Swapping residues in a nanobody against a DUF7684 protein

The target is a DUF7684 family protein from Brevundimonas, possibly just one domain of it: MKVSYLHLPAGGEVPAVGPNEPFKAIVVAEQAVDQDWRAAVSRWLVSTGCLYMMAWGVECASWDDSVDWACLHARDFADLADYENLVMTTWHEQEALAEAFWFAGHCAHHPAVALNTTLIVHISSDERREELLRLYDEAQRD

The starting nanobody, numbered sequentially rather than by an antibody scheme: QVQLVESGGGLVQAEGSLRLSCLVSGDISNFRALGWYRQAPGKQREFVARIANNGNISYADSVRGRFTISKDNSKKTLYLQMGSLQPEDTAVYYCRLKRRRAYWGQGTQVTVSS

Folding the sequences together gives this model.
Amino acid sequence: MKVSYLHLPAGGEVPAVGPNEPFKAIVVAEQAVDQDWRAAVSRWLVSTGCLYMMAWGVECASWDDSVDWACLHARDFADLADYENLVMTTWHEQEALAEAFWFAGHCAHHPAVALNTTLIVHISSDERREELLRLYDEAQRD
Amino acid sequence: QVQLVESGGGLVQAEGSLRLSCLVSGDISNFRALGWYRQAPGKQREFVARIANNGNISYADSVRGRFTISKDNSKKTLYLQMGSLQPEDTAVYYCRLKRRRAYWGQGTQVTVSS
């Protein structure tokens, strides 16, 4: 199981590349963002192989909506019977970040694809790589 | 498999009303939310209204007070009552059933003329 961290300030440059394999994404949203920018990040996640996105924090339901919509567009509104390319999404309200991290490690299963890579997308003004990676690792032991 | 079919769209004059329906076929249990979304030409799809499984209802600010979301579990149908319609409400309206994956309908066109 591989976990990595991406710091992405609100309105920042959206990455051109992602993990080289299907992955889970945890959007840790600590800033409100523009709708069009959220859509661009969501399209980036889907186009680079995200098959399960979990959102926590500021406007997390809007992140869930945005990724679901990006998935539908990426498939050109085709029949979703092909489960290998479906993107699962959840949003996590009224719970601690550690609970969302535990969910990502223990409950976030894709029905057709084993997901062995997790990317934490940290939407924040300040980078907190070591803190978030430590919190994720600690959440798995509980 | 879950399938969703919207109906009730059409052409209506400003200040008019429409009621949209979304028939859910298949298993409707274990959902996290049922909702309505819309997309005007050239714009991003936007949230309109949602009922969570616990009964909590949310509206986009642009429709609060004019639109009412409801459901009838026995008929497996989600509704959107739209009142005081304005030209900016013109869009394709989609219903969504959300578990860990989303199920979307194909949409129904609503056109509000001035």
């Amino acid at each position: 199981m591989k976990v990595s961290y991406l710091h992405l300030p609100a309105g920042g440059e959206v990455p051109a590349v992602g993990p080289n394999e299907p992955f889970k994404a945890i959007v840790v949203a600590e800033q409100a963002v523009d709708q069009d920018w959220r859509a661009a990040v969501s399209r980036w996640l889907v186009s680079t192989g995200c098959l399960y996105m979990m959102a926590w924090g500021v406007e997390c339901a809007s992140w869930d909506d945005s990724v679901d919509w990006a998935c539908l567009h990426a498939r050109d509104f085709a029949d979703l019977a092909d489960y290998e390319n479906l993107v699962m999404t959840t949003w996590h309200e009224q719970e601690a970040l550690a609970e969302a991290f535990w969910f990502a490690g223990h409950c976030a299963h894709h029905p057709a694809v084993a997901l062995n890579t997790t990317l934490i997308v940290h939407i924040s003004s300040d980078e907190r790589r070591e803190e978030l990676l430590r919190l994720y690792d600690e959440a798995q032991r509980d | 498999q879950v399938q969703l079919v919207e109906s009730g769209g059409g052409l209506v004059q400003a200040e008019g009303s429409l009621r949209l329906s979304c028939l859910v076929s298949g298993d409707i249990s274990n959902f996290r939310a049922l909702g309505w979304y819309r997309q005007a030409p050239g714009k991003q799809r936007e949230f309109v209204a949602r009922i969570a499984n616990n009964g909590n209802i949310s509206y986009a600010d642009s429709v609060r007070g004019r639109f009412t979301i409801s459901k009838d579990n026995s008929k497996k149908t989600l509704y959107l009552q739209m009142g005081s319609l304005q030209p900016e409400d013109t869009a394709v309206y989609y219903c969504r059933l959300k578990r860990r994956r989303a199920y979307w309908g194909q949409g129904t066109q609503v056109t509000v003329s001035s």

All structures and outcomes here are computed, so every verdict on binding is a prediction untested by experiment.

What do A33S and R100Q do to the starting design, our first baseline? The binder's Ala33, in CDR1, grazes target Trp91. Arg100, in CDR3, makes a backbone hydrogen bond with target Thr89, rests on Phe103 and hydrogen-bonds to the backbone of Cys107.

Result: The pair is predicted to be harmless but no improvement, so the baseline stays. Ser33 still grazes Trp91. Gln100 keeps the Thr89 bond and lies against target Tyr52, Met88 and Thr90, apparently an even trade.

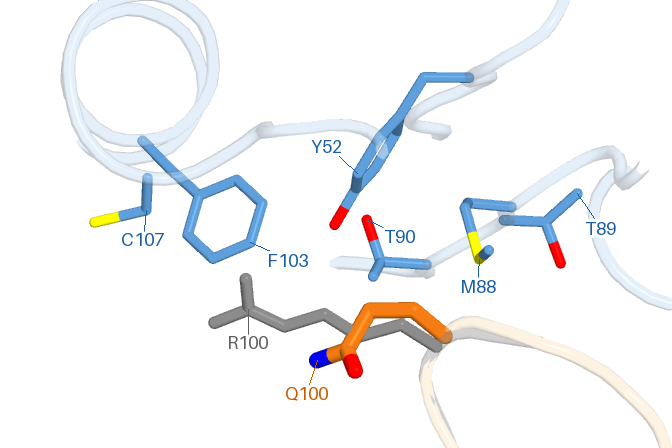
R100Q near target Tyr52, Met88, Thr89 and Thr90, with the old side chain gray, the new one orange and target residues blue. The close-ups each come from a single predicted structure, whose polar contacts are dashed; the text follows the consensus of the predictions, so the two can differ.

How does A102K fare? The binder's Ala102, in CDR3, sits against Asp68 on a target helix.

Result: The variant is a far poorer predicted binder, with no reliable placement on the target. Lysine could complement the aspartate's charge, but may be too long for this spot.

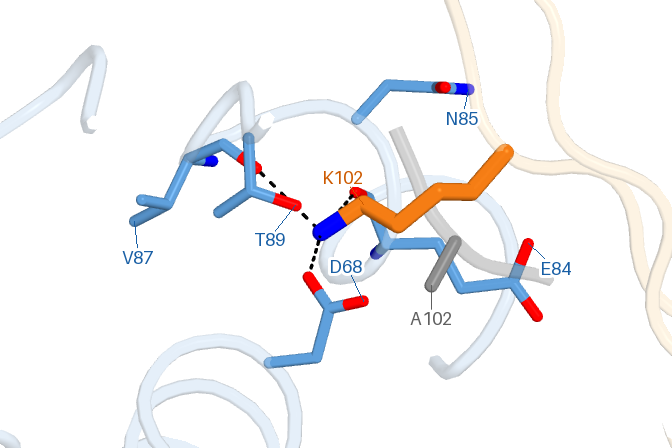
A102K beside target Asp68, Val87 and Thr89.

What about R50P with R101Y? In the binder, CDR2's Arg50 brushes target Ala61 and Asp65, while CDR3's Arg101 leans on target Leu86 and Met88.

Result: The combination is computed to be highly unfavorable, and its position on the target is uncertain. Proline may distort the binder's strand, but this step cannot separate the swaps.

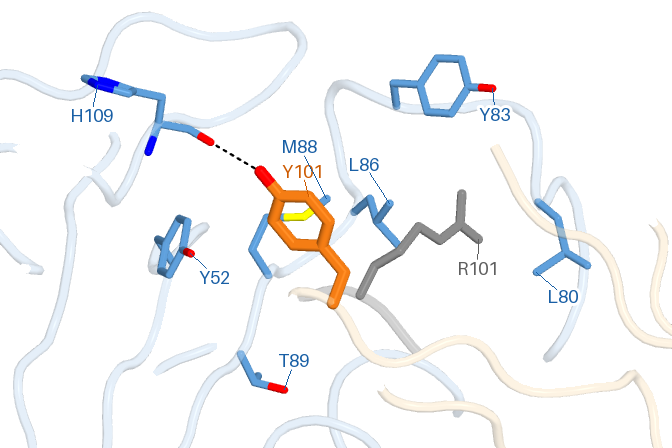
R101Y near target Tyr83, Leu86 and Met88.

Next, what happens with R100G and R101G? These neighboring CDR3 arginines reach target Thr89, Phe103 and Cys107, and Leu86 and Met88, respectively.

Result: This is a poorer predicted binder, without a dependable bound structure. Adjacent glycines remove side-chain contact and probably loosen the loop.

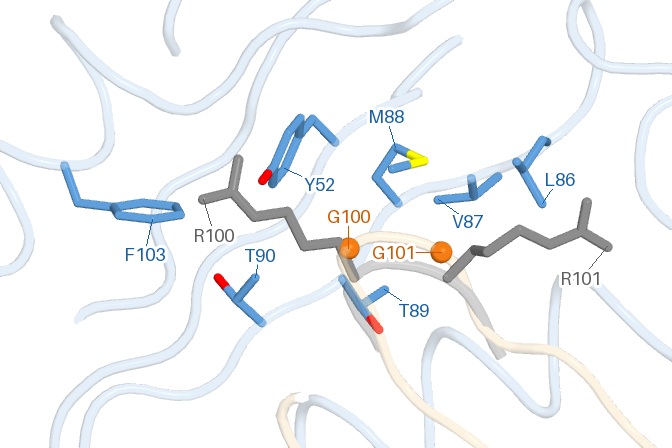
R100G and R101G near target Leu86, Met88, Thr89 and Phe103.

How does CDR1 respond to R32Y and A33W? The binder's Arg32 hydrogen-bonds to the backbone of target Trp91, which Ala33 touches lightly.

Result: Together they are predicted to be very harmful, and no convincing complex emerges. The rings may crowd Trp91, or the arginine may be missed.

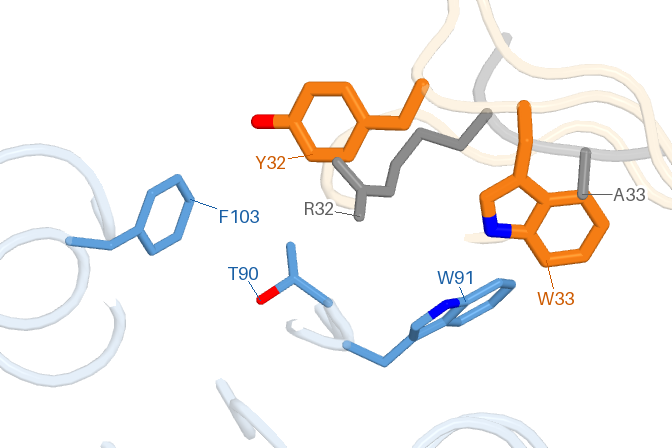
R32Y and A33W beside target Thr90, Trp91 and Phe103.

What follows from K98N and R100N? CDR3's Lys98 forms salt bridges with target Asp64 and Asp68, hydrogen-bonds to Thr89 and lies against Trp91. The binder's Arg100 also bonds to Thr89 and reaches Phe103 and Cys107.

Result: A much poorer predicted binder comes out, with no settled placement. Short, neutral asparagine cannot reproduce lysine's salt bridges, a plausible cause, though both swaps may contribute.

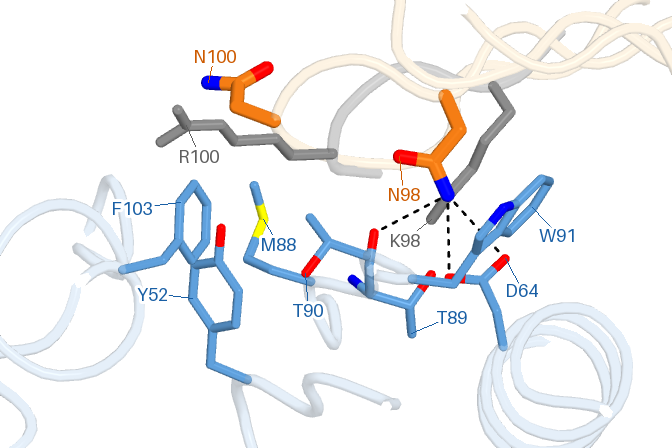
K98N and R100N among target Asp64, Met88, Thr89 and Trp91.

And R32H with R99L? The binder's Arg32 bonds to the backbone of target Trp91, and Arg99, in CDR3, only skims target Thr89.

Result: The pair is computed to be strongly unfavorable, leaving the binding mode unresolved. Both swaps give up positive charge near an acidic site, which may matter, but neither can be singled out.

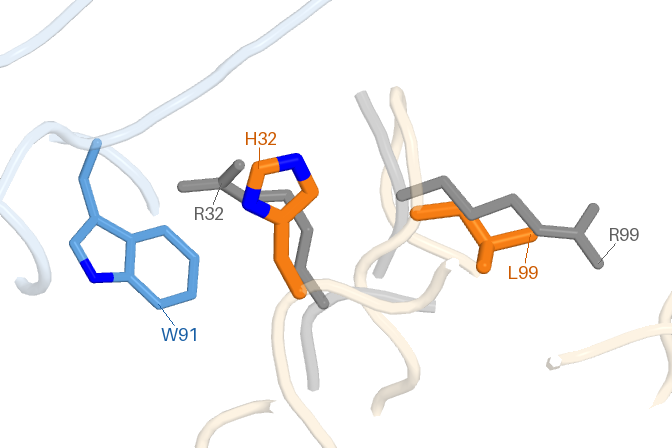
R32H and R99L with target Trp91.

What do A52T and R100P bring? The binder's Ala52, in CDR2, has no consistent target contact. Arg100 has its backbone bond to target Thr89, plus contacts with Phe103 and Cys107.

Result: This design is a better predicted binder, and both swaps enter the baseline. Thr52 grazes target Trp91, and Arg32 now rests on target Thr90. Pro100 keeps the Thr89 bond and nestles against target Tyr52, Met88 and Thr90. Gln100 made those contacts without a gain, so proline's stiffening of the loop may be what counts, although Thr52 could share the credit.

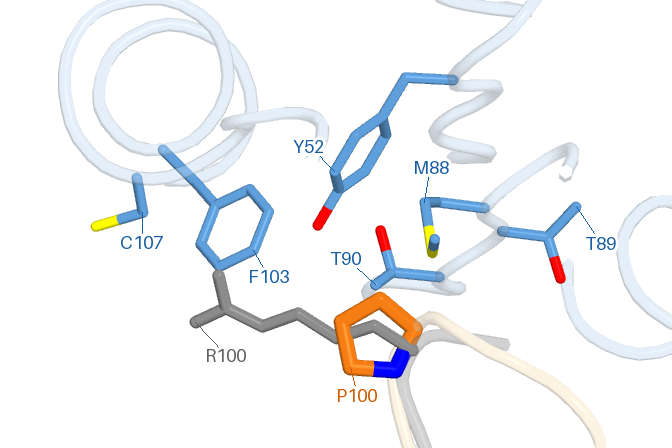
R100P near target Tyr52, Met88, Thr89 and Thr90.

How does R96K compare with this baseline? Arg96, at the base of the binder's CDR3, forms salt bridges with Asp64, Asp65 and Asp68 on the target helix.

Result: The swap is predicted to be helpful and is carried forward. Lys96 pairs with Asp65 and Asp68 but not Asp64, and Pro100 loses touch with target Tyr52. Those losses do not explain the gain. Perhaps the slimmer lysine fits more comfortably while keeping the charge.

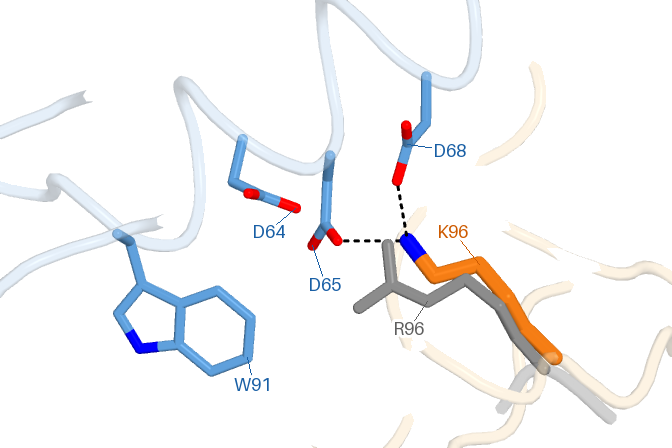
R96K facing target Asp64, Asp65 and Asp68.

What does A102R do? The binder's small Ala102 still sits against target Asp68.

Result: It is computed to be very unfavorable, even though Arg102 adds a salt bridge to Asp68 and a hydrogen bond to the backbone of target Val87. The new bonds do not account for the outcome. Since lysine also fared badly here, a long, positive side chain probably costs more to accommodate than it repays.

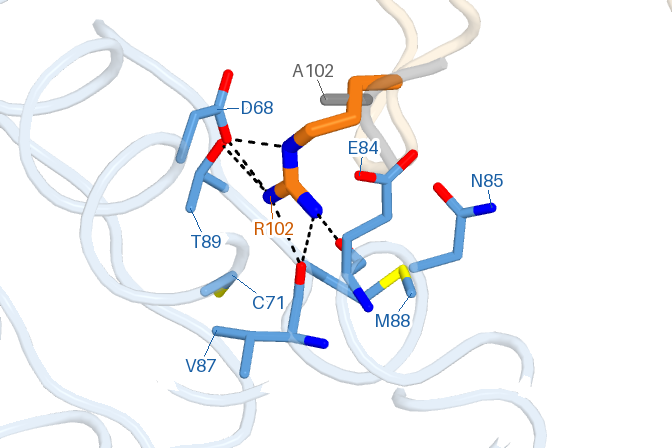
A102R beside target Asp68, Val87 and Thr89.

What happens with K96G and R101G? The binder's Lys96 pairs with target Asp65 and Asp68, and Arg101 covers target Leu86 and Met88.

Result: The variant is a poorer predicted binder. Gly96 makes no lasting contact, and Gly101 only brushes target Leu86, Val87 and Met88. The binder's Tyr37 picks up target Trp69, while Lys98 gains a salt bridge to Asp65 but lets go of Thr89. The missing side chains seem to let the interface shift.

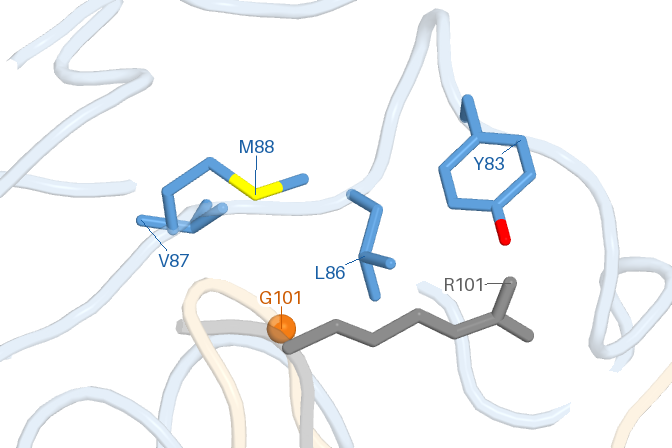
R101G near target Leu86, Val87 and Met88.

How about R32P? In the baseline, the binder's Arg32 lies against Thr90 on the target strand.

Result: This swap is predicted to be severely harmful, and the binder cannot be placed with confidence. Every variant replacing Arg32 has fared badly, suggesting that its reach or charge matters. Proline may also bend CDR1.

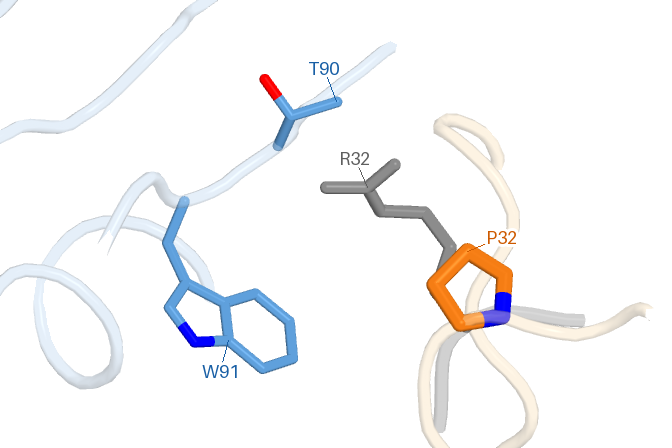
R32P beside target Thr90 and Trp91.

Where does P100I lead? The binder's Pro100 touches target Met88 and Thr90 and makes the backbone bond with Thr89.

Result: Isoleucine is computed to be unfavorable. It keeps those contacts and adds target Tyr52, while neighboring Arg101 loses Met88. Hydrophobic contact alone seems insufficient here, which fits the idea that proline helps by shaping the loop.

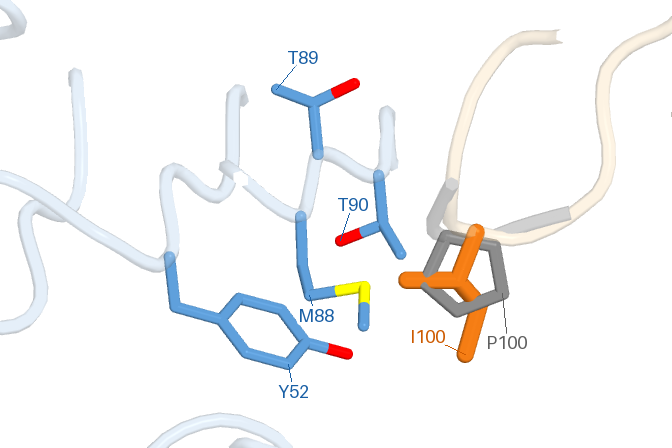
P100I near target Tyr52, Met88, Thr89 and Thr90.

What does R101Y do by itself? The binder's Arg101 lies across target Leu86 and Met88.

Result: Tyrosine gives a poorer predicted binder. It touches the same residues, so the contacts offer no explanation. Arginine's flexibility or charge may suit this spot better.

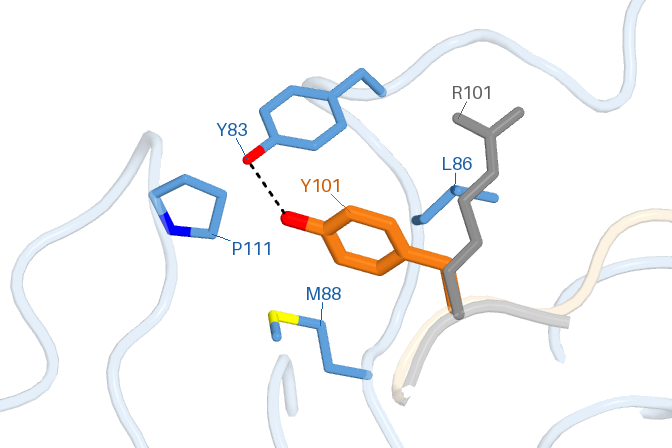
R101Y near target Tyr83, Leu86 and Met88.

What is the effect of K98G? The binder's Lys98 links the target's helix and strand, pairing with Asp64 and Asp68, bonding to Thr89 and resting on Thr89 and Trp91.

Result: The swap is predicted to be extremely harmful, and no trustworthy complex forms. Glycine has neither the charged tip nor the hydrocarbon stem, so that link is presumably gone.

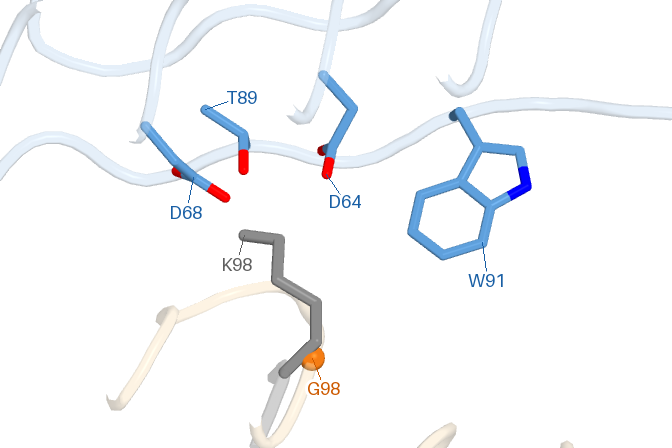
K98G among target Asp64, Asp68, Thr89 and Trp91.

How does K98N behave alone? It replaces the same binder lysine, with its contacts to target Asp64, Asp68, Thr89 and Trp91.

Result: This too is a far poorer predicted binder. Asn98 retains only the Trp91 contact, and a new hydrogen bond from framework Gln44 to target Gln35 does not compensate. The position appears to need length and charge, beyond simple polarity.

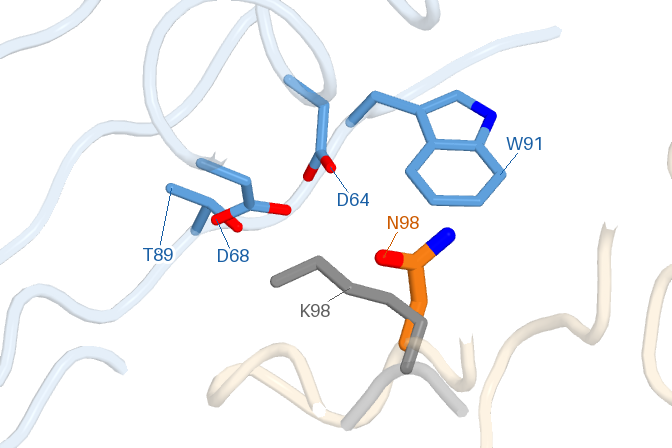
K98N among target Asp64, Asp68, Thr89 and Trp91.

What do R50P and R101Y do on the current baseline? The binder's Arg50 now forms a salt bridge with target Asp65 and leans on Trp91, while Arg101 touches target Leu86 and Met88.

Result: The pair is again computed to be highly unfavorable, with no clear docking position. R101Y alone cost less, so R50P likely adds damage, by removing the salt bridge or distorting the strand.

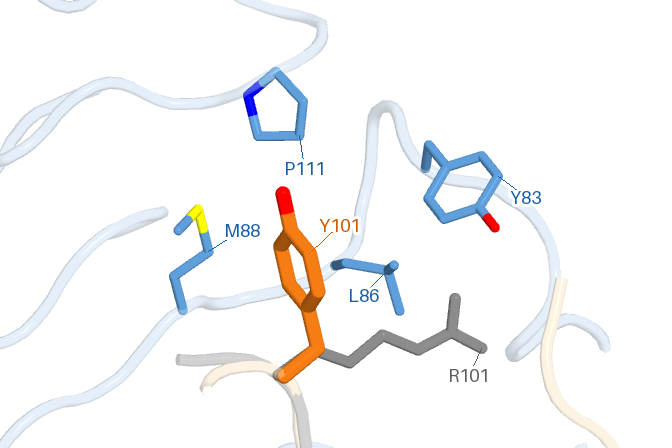
R101Y with target Tyr83, Leu86, Met88 and Pro111.

What comes of K96N and P100Q? The binder's Lys96 pairs with target Asp65 and Asp68, and Pro100 meets target Met88, Thr89 and Thr90.

Result: These swaps are predicted to be very harmful, leaving the complex uncertain. Glutamine was tolerated at position 100 in the first step, which casts suspicion on the lost charge at 96, but losing proline may matter too.

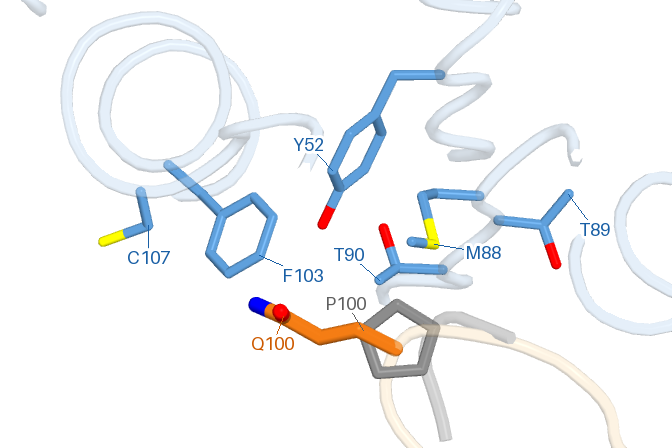
P100Q near target Tyr52, Met88, Thr89 and Thr90.

The best design overall carries A52T, R96K and R100P. It is a far better predicted binder than the start, though confidence in its modelled interface is only moderate.

Its sequence is: QVQLVESGGGLVQAEGSLRLSCLVSGDISNFRALGWYRQAPGKQREFVARITNNGNISYADSVRGRFTISKDNSKKTLYLQMGSLQPEDTAVYYCKLKRPRAYWGQGTQVTVSS

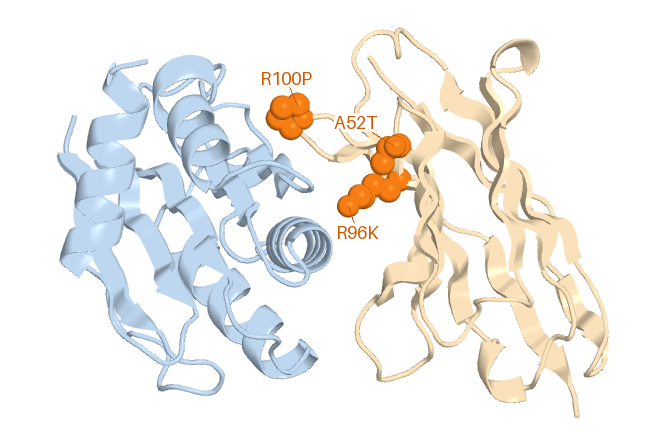
The whole final complex, with the target pale blue, the binder pale orange and the side chains that differ from the start as orange spheres.

So what does this target want? The predictions favor positive side chains facing its acidic helix of Asp64, Asp65 and Asp68. On the binder, that means lysine at 98, which also reaches target Thr89 and Trp91, lysine over arginine at 96, and probably arginine at 50.

Along the target strand from Met88 to Trp91, they favor proline at binder position 100, with its backbone bond to Thr89, and arginines at 32 and 101. Thr52 arrived together with that proline, so its own value is unknown. The binder's framework residues Tyr37, Gln39, Arg45 and Trp104 complete the interface at target Asp65, Trp69 and Leu72, but were never varied.

The predictions argue against long, positive residues in place of the binder's Ala102, neutral ones at 98 and probably 96, tyrosine at 101, and proline at 32 and probably 50. Extra contacts alone are a poor guide, since Arg102 and Ile100 both add some and still give poorer predicted binders.